# Designing a minibinder against a YopX domain protein

Let's begin with the surface that the binder covers. It belongs to a YopX protein domain-containing protein from Bacteroidales, and it consists of several strands and their surrounding loops, where aromatic rings lie among acidic and basic side chains. Our minibinder has 66 residues, with three helices and a strand that pairs with one of the target's.

Here is the target: MNRKIKFRGRITKSTEWVYGSLIVYPDGEYNILSQRKENSSKMDDWCVDKQTVGQFTGLYDKNGQEVYEGDIVKRKIIKSDFYPEQYMPHIKEQHETKRWVESQTGVIKMCPEIRFGEEFITRMPKQKDIDNGIIDNFDYEVVGNIYDNPELLKGGTK

And here is the starting binder: MSPAEIEAAIAEHRRRYVLAGDPDDPDAEYFAANGIPPEHRFVVDLDDPESIRVYRLYRELRARRQ

Backbone model:
Amino acid sequence: MNRKIKFRGRITKSTEWVYGSLIVYPDGEYNILSQRKENSSKMDDWCVDKQTVGQFTGLYDKNGQEVYEGDIVKRKIIKSDFYPEQYMPHIKEQHETKRWVESQTGVIKMCPEIRFGEEFITRMPKQKDIDNGIIDNFDYEVVGNIYDNPELLKGGTK
Amino acid sequence: MSPAEIEAAIAEHRRRYVLAGDPDDPDAEYFAANGIPPEHRFVVDLDDPESIRVYRLYRELRARRQ
Repeated sequence: MNRKIKFRGRITKSTEWVYGSLIVYPDGEYNILSQRKENSSKMDDWCVDKQTVGQFTGLYDKNGQEVYEGDIVKRKIIKSDFYPEQYMPHIKEQHETKRWVESQTGVIKMCPEIRFGEEFITRMPKQKDIDNGIIDNFDYEVVGNIYDNPELLKGGTK
Repeated sequence: MSPAEIEAAIAEHRRRYVLAGDPDDPDAEYFAANGIPPEHRFVVDLDDPESIRVYRLYRELRARRQ
């Protein structure tokens, strides 16, 4: 697999995020080891809030932004109506009568799953939903995360 | 070493690498502006054997505190 394996976390008692390797210490604390510029001899081991730790999904949004567990994404779904049934008994093909766009907001979760067969089950959209006009995979945009922006979902907690 | 001796070594290391300012810190302006507490950060300098030694002590202290 060519996907980068990395994590993010919000620095303890801060609003700043760091990115890198996850370290779980025996005292129950989570840290993230981040690398500086390629030529630096220095690395930083950051204390982070463990509830904010999330893995990079390996996916990018429509703007090229990395998508992490706990990100809040907005998507646009193209919906269609087809020709009313009273006109369809004589015609075997369906005719699209109307299109419109709906916006949806959701939280990215990575689910550990065991698959049998070809179907891939994720919190990300399925190909069949895209093909049916329910989901457009080009319209995902990261608009925040559940830790900084809880108000974007359910009226949030602080 | 005792936990107290380890914490003293860590504090001295932080005075060298975190509190004194580091021109090689690419995020220095962001972290200075946000006042991030120095105890939430450990700088490991791979070219400084003393830094590596203190980092091992830091990790050992964390391992003892289960």

All the structures and outcomes we discuss are computed, and none is measured. In each round, a script makes a replacement in the running best, and we compare the two. For now, the running best is the starting binder.

## Round 1: D47N

We start with D47N, which is predicted to be neutral. The binder's Asp47, in a loop, rests against target Ser41, and asparagine does the same. The negative charge seems dispensable here, and the running best stays as it is.

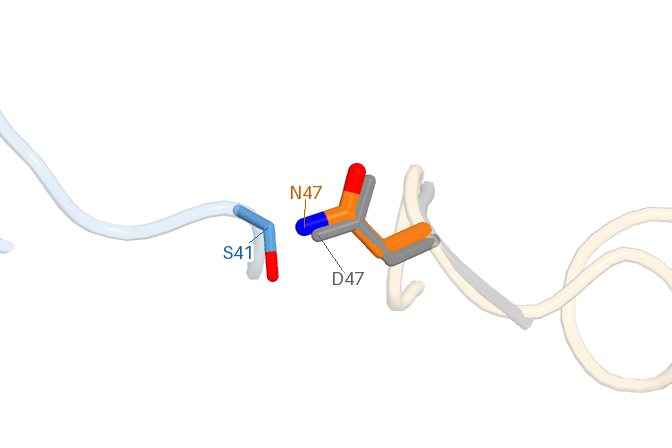
D47N beside target Ser41, with the old side chain in gray, the new one in orange and the target in blue. Here and below, any dashes link polar atoms that lie close in one sampled model; a bond that most other predictions lack is treated as absent in the text.

## Round 2: R62E

With R62E, the design is predicted to bind worse. The binder's Arg62, in the third helix, lies against target Tyr25, forms a salt bridge with Asp27 and hydrogen-bonds to Asn31. Glutamate keeps only the Tyr25 contact and brings negative charge close to target Glu29. A few contacts appear elsewhere, but they apparently cannot offset a charge reversal facing an acidic patch.

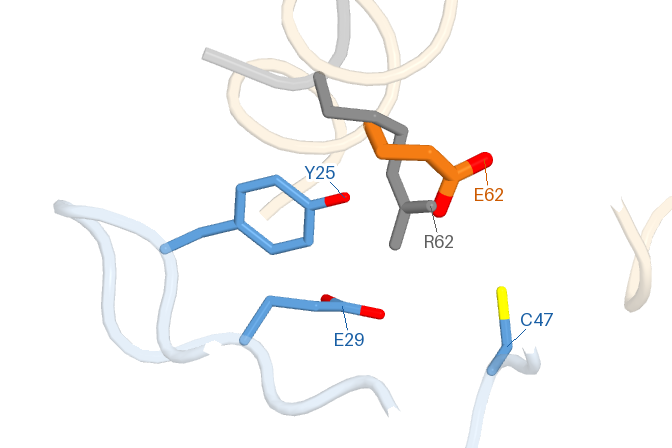
R62E with target Tyr25, Glu29 and Cys47, the old binder laid onto the new pose.

## Round 3: R62H

R62H is predicted to be harmless, though no improvement. Histidine gives up the salt bridge and the bond to target Asn31, but it hydrogen-bonds to Asp27 and touches Tyr25 and Glu29. A hydrogen bond to Asp27 can apparently stand in for the ion pair. The running best keeps its arginine.

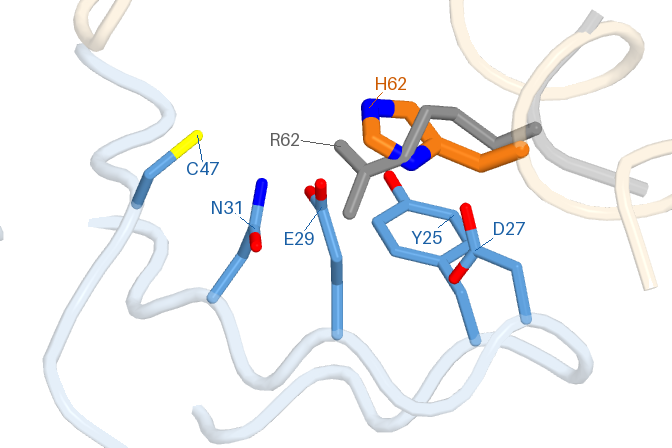
R62H among target Tyr25, Asp27, Glu29, Asn31 and Cys47.

## Round 4: H40L

Next is H40L, which is predicted to be highly deleterious. The binder's His40, in the loop just before its strand, hydrogen-bonds to the backbone of target Thr12, nestles against Thr12, Lys13 and Cys47, and pairs backbone to backbone with Cys47. With leucine, the binder cannot be placed reliably, so we have no new contacts to examine. Plausibly, the polar ring helps position this end of the strand.

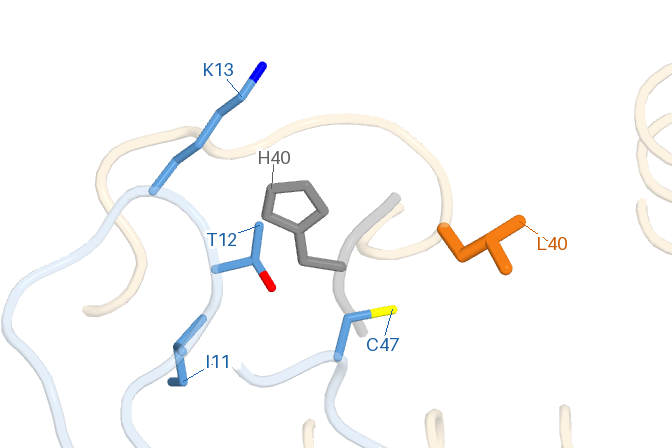
H40L near target Ile11, Thr12, Lys13 and Cys47, the variant laid onto the earlier design's pose.

## Round 5: R62A

R62A is inferior by the score. Alanine at this binder position still touches target Tyr25, but the bonds to Asp27 and Asn31 are gone. Since alanine adds no opposing charge, losing those polar contacts appears costly in itself.

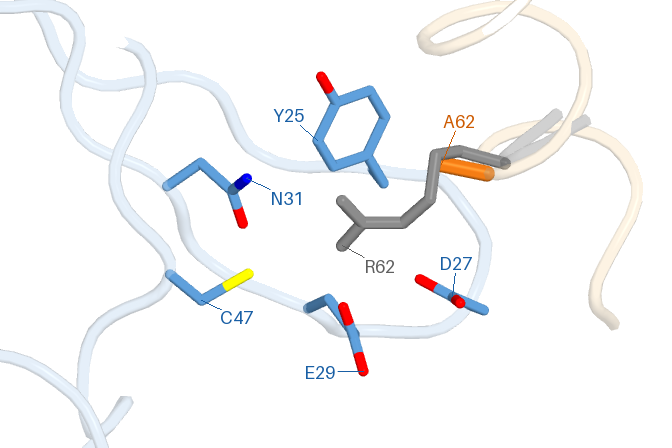
R62A with target Tyr25, Asp27, Glu29, Asn31 and Cys47.

## Round 6: D22F

The replacement D22F is predicted to be harmful. From a binder loop, Asp22 forms salt bridges with target Arg36 and Lys42, whereas phenylalanine finds no lasting partner. The binder's Asp45 picks up a salt bridge to Lys42, but its Asp25 leaves Arg36, and its His40 loses the bond to target Thr12 and the contact with Lys13. An uncharged ring seems a poor match for this basic patch.

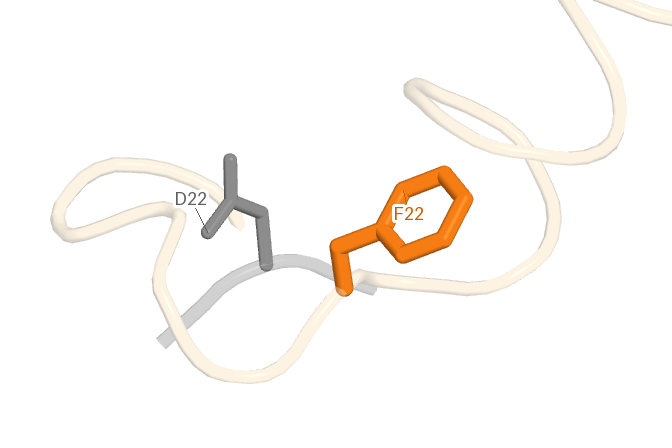
D22F, the old binder laid onto the new pose, with no target residue close enough to draw.

## Round 7: R62V

For R62V, the prediction is worse binding. Valine keeps the contact with target Tyr25 but cannot bond to Asp27 or Asn31. Elsewhere, binder Asp24 gains a salt bridge to target Lys37 and binder Val44 meets target Met43, yet neither appears to make up the loss.

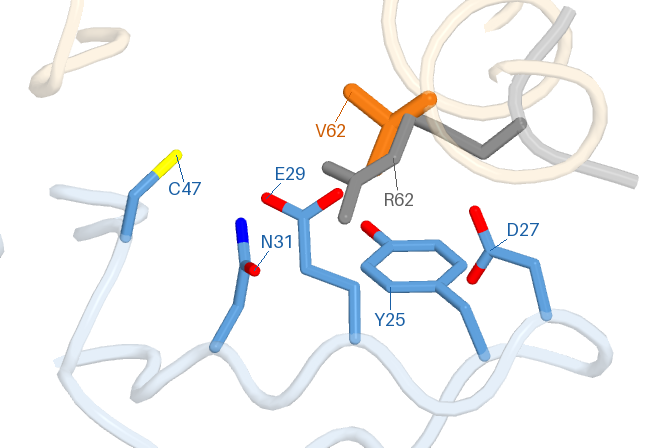
R62V facing target Tyr25, Asp27, Glu29, Asn31 and Cys47.

## Round 8: R62Y

R62Y is predicted to be deleterious. Tyrosine lies against target Tyr25 and Cys47, but its hydroxyl replaces none of arginine's polar bonds. So bulk alone does not seem to suffice. Of the residues tried at binder position 62, only arginine and histidine engage target Asp27, which probably explains why they fare best.

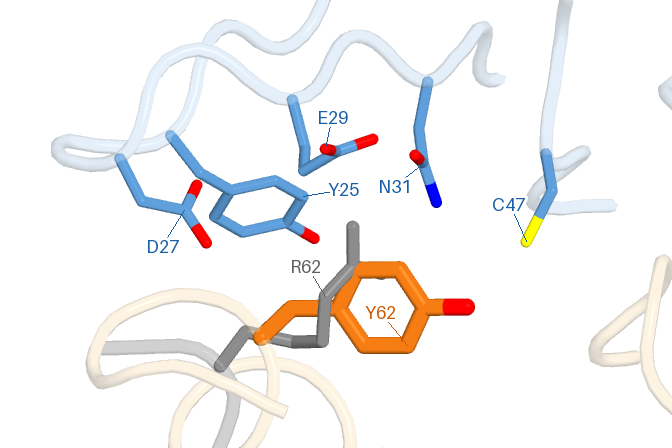
R62Y alongside target Tyr25, Asp27, Glu29, Asn31 and Cys47.

## Round 9: D47S

D47S comes out level by the score. Where the binder's aspartate simply touches target Ser41, serine makes a hydrogen bond to it. That bond brings no predicted gain, perhaps because water can satisfy these hydroxyls equally well. We keep Asp47.

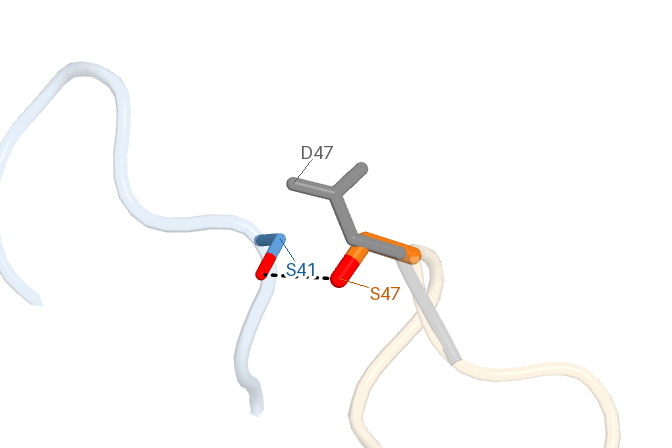
D47S next to target Ser41.

## Round 10: F42R

With F42R, the design is predicted to bind far worse. The binder's Phe42 sits in its strand and hydrogen-bonds through the backbone to target Asp45, a bond that arginine preserves. The changes come elsewhere: binder Tyr17 and Asp22 no longer lean on target Lys42, and binder Asp25 leaves Arg36, while the third helix gains contacts with target Ile23 and Asp27. We might infer that the phenyl ring supports the binder's own fold, and so holds other residues in place.

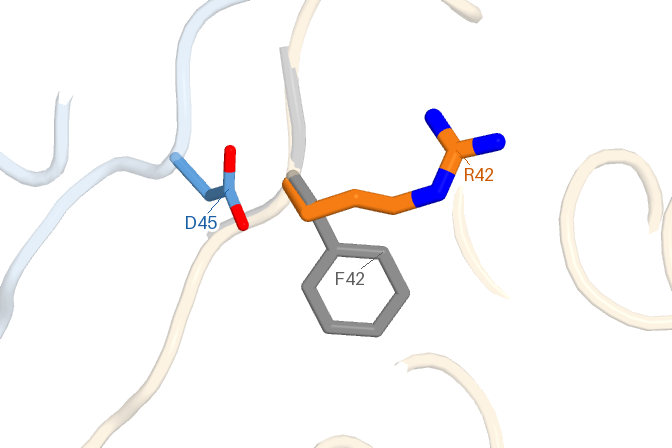
F42R beside target Asp45.

## Round 11: Y55I

Y55I is inferior by the score. The binder's Tyr55, in the third helix, lies against target Asp45 and hydrogen-bonds to it. Isoleucine, shorter and without a hydroxyl, only grazes Asp45 and Tyr25, and binder His40 also loses its bond to target Thr12 and its contact with Lys13. Tyrosine's reach and hydroxyl probably both matter.

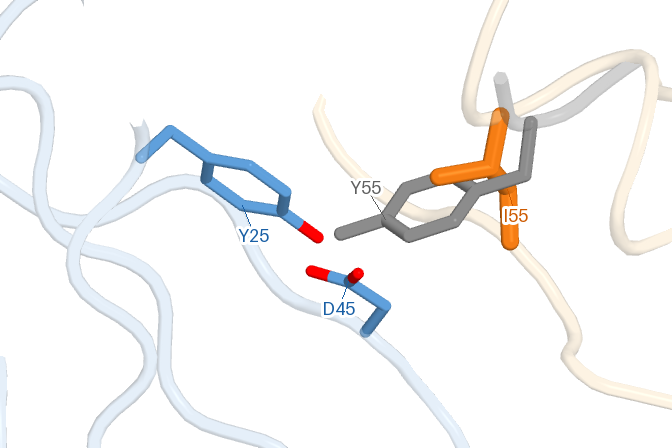
Y55I with target Tyr25 and Asp45, the old binder laid onto the new pose.

## Round 12: Y58E

Y58E is predicted to bind worse. The binder's Tyr58, also in the third helix, only brushes target Tyr25, Asn31, Asp45 and Cys47, and glutamate holds on to none of them. Binder Tyr55 gains a hydrogen bond to target Tyr25, and Arg62 a salt bridge to Glu29, so the contacts alone explain little. Perhaps the ring fills useful space, or an acid is unwelcome near target Asp45.

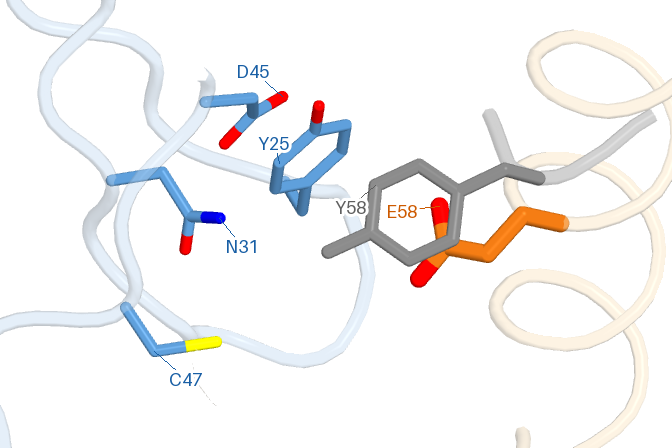
Y58E near target Tyr25, Asn31, Asp45 and Cys47.

## Round 13: D24L

Now take D24L, which is predicted to be harmful. The binder's loop residue Asp24 forms a salt bridge with target Lys42, while leucine makes no persistent contact. Target Arg36 also switches its salt bridge from binder Asp22 to Asp25. The loop's acids seem to work as a network, so removing one rearranges its neighbours.

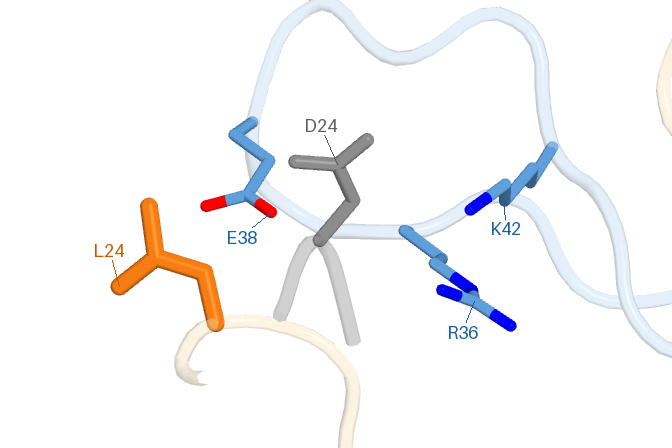
D24L with target Arg36, Glu38 and Lys42.

## Round 14: Y55R

Y55R is far inferior by the score. We might expect arginine to pair with target Asp45, the partner of binder Tyr55, but the prediction yields no trustworthy arrangement of the complex. Taken with the isoleucine result, this suggests that the site needs tyrosine's flat shape and well-placed hydroxyl, and that an opposite charge is no substitute.

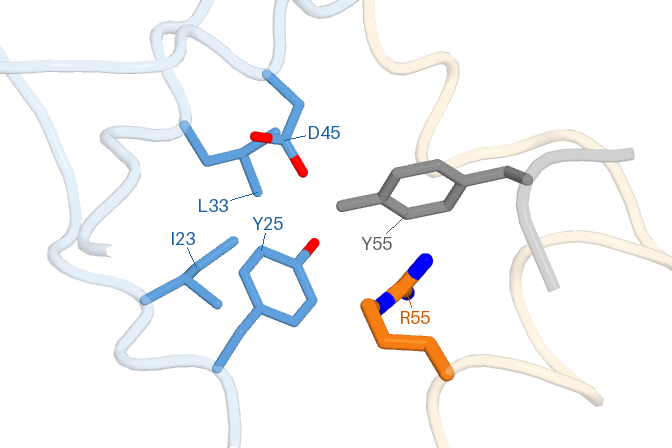
Y55R near target Ile23, Tyr25, Leu33 and Asp45, the variant laid onto the earlier design's pose.

## Round 15: N34R

N34R is predicted to be beneficial. The binder's Asn34, in the second helix, has no regular contact with the target. Arginine reaches target Glu16, lies along it and forms a salt bridge. The likely lesson is that a longer, positive side chain can recruit a nearby acid without sacrificing an existing contact. We carry Arg34 forward in the new running best.

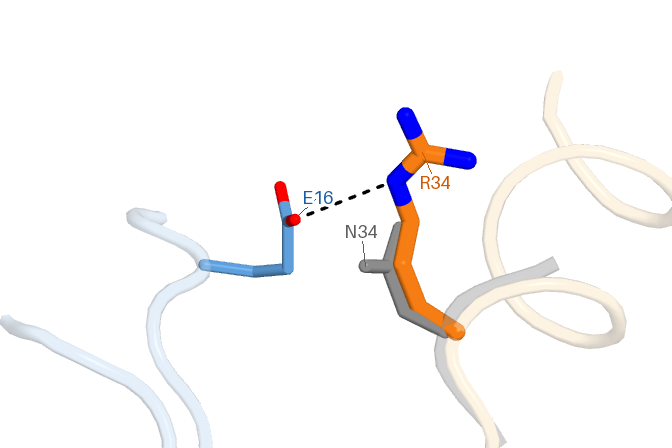
N34R beside target Glu16.

## Round 16: P3T

Added to that design, P3T is predicted to bind better. Position 3 lies in the binder's first helix, and neither proline nor threonine engages the target. The new contacts are in the third helix: Tyr55 hydrogen-bonds to target Tyr25, Arg62 settles against Asp27, and Ala63 meets Pro26. The effect is presumably indirect, and the contacts do not tell us how it arises. The running best now carries N34R+P3T.

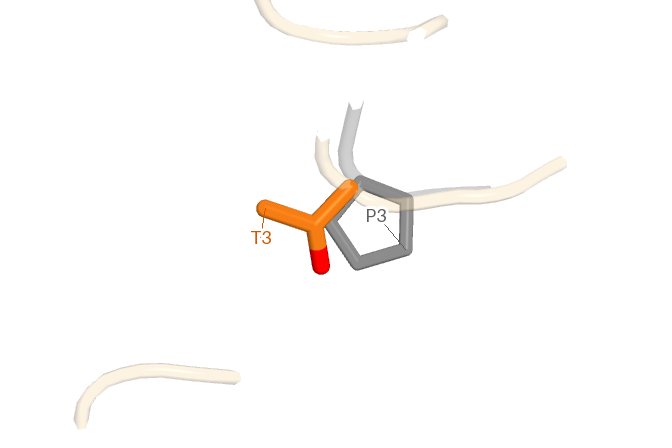
P3T, with no target residue close enough to draw.

## Round 17: D22W

D22W is predicted to be strongly deleterious. Tryptophan forfeits the salt bridges from binder Asp22 to target Arg36 and Lys42 and forms no stable contact of its own. Binder Asp24 also loses its bonds to both residues, although Asp25 now pairs with Arg36. As with phenylalanine, a bulky ring in place of the acid appears to unsettle the surrounding loop.

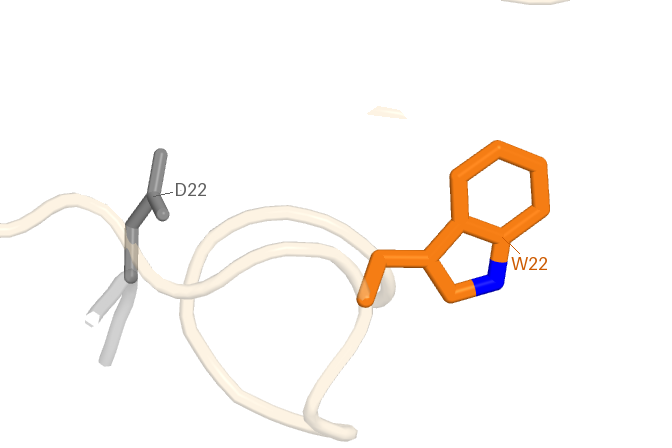
D22W, the old binder laid onto the new pose, with no target residue near enough to show.

## Round 18: Y30F

By the score, Y30F is inferior. In the running best, Tyr30 of the binder's second helix rests against target Glu16 and hydrogen-bonds to it. Phenylalanine keeps the contact and loses the bond. Because the two residues differ only by a hydroxyl, we can reasonably attribute the cost to that group.

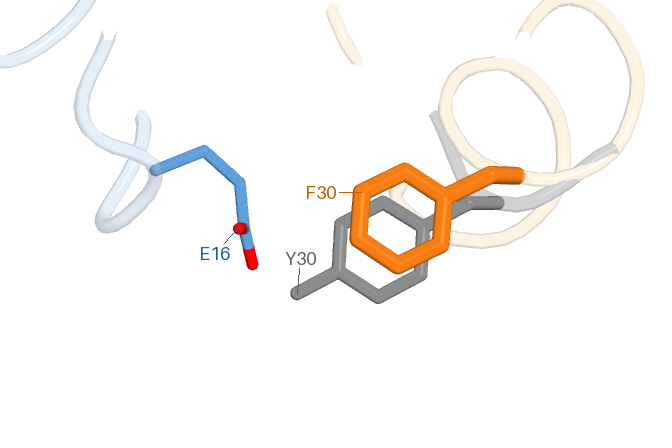
Y30F next to target Glu16.

## Round 19: A63P

For A63P, much worse binding is predicted. The binder's Ala63, late in the third helix, touches target Pro26. Proline loses that contact, and binder Tyr55 loses its hydrogen bond to target Tyr25. Proline lacks the backbone NH that a helix relies on, so it probably distorts this part of the binding face.

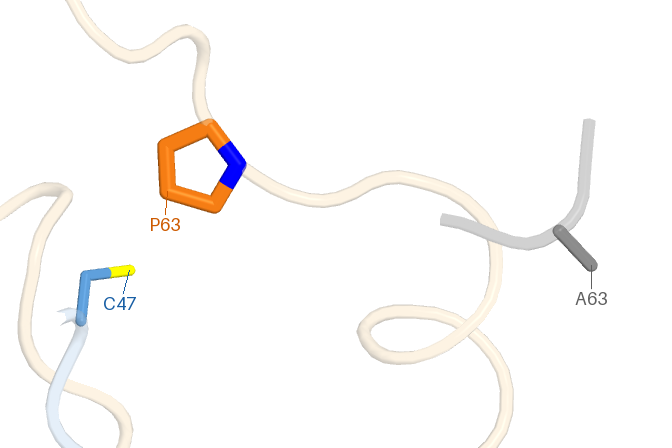
A63P with target Cys47, the old binder laid onto the new pose.

## What this target wants from a binder

The overall best design carries P3T+N34R. It is far superior to the start by the score, and its interface is predicted with confidence.

Its sequence is: MSTAEIEAAIAEHRRRYVLAGDPDDPDAEYFAARGIPPEHRFVVDLDDPESIRVYRLYRELRARRQ

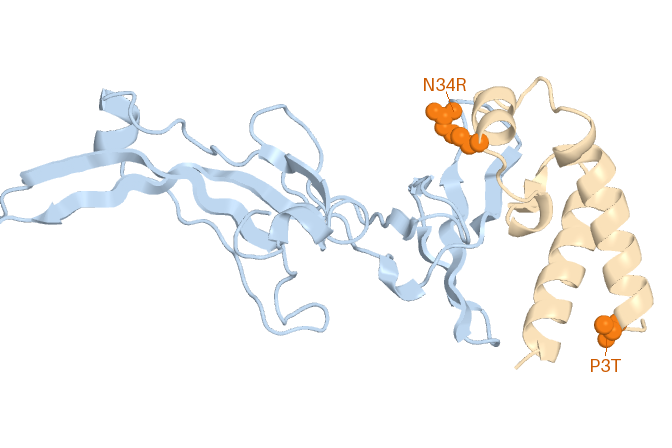
The final complex, with the target in pale blue, the binder in pale orange and the side chains that differ from the start as orange spheres.

The predictions favor a central stretch, binder residues 40 to 46, that pairs through its backbone with target Ser41, Met43, Asp45 and Cys47. Within it, they favor histidine at 40, bonded to target Thr12, and phenylalanine at 42, probably for structural support.

Around that stretch, they favor matching each patch's chemistry. Target Arg36 and Lys42 call for acids at binder positions 22 and 24, and target Glu16 suits tyrosine at 30 and arginine at 34. In the third helix, the preference is for tyrosines at 55 and 58, facing target Asp45 and Tyr25, and for arginine or histidine at 62 to engage Asp27. Binder position 47 tolerates the small polar residues tried, and threonine is preferred to proline at 3, away from the interface.

Finally, the predictions argue against hydrophobic residues in place of the loop's acids or His40, glutamate at 58 or 62, arginine at 42 or 55, and proline at 63.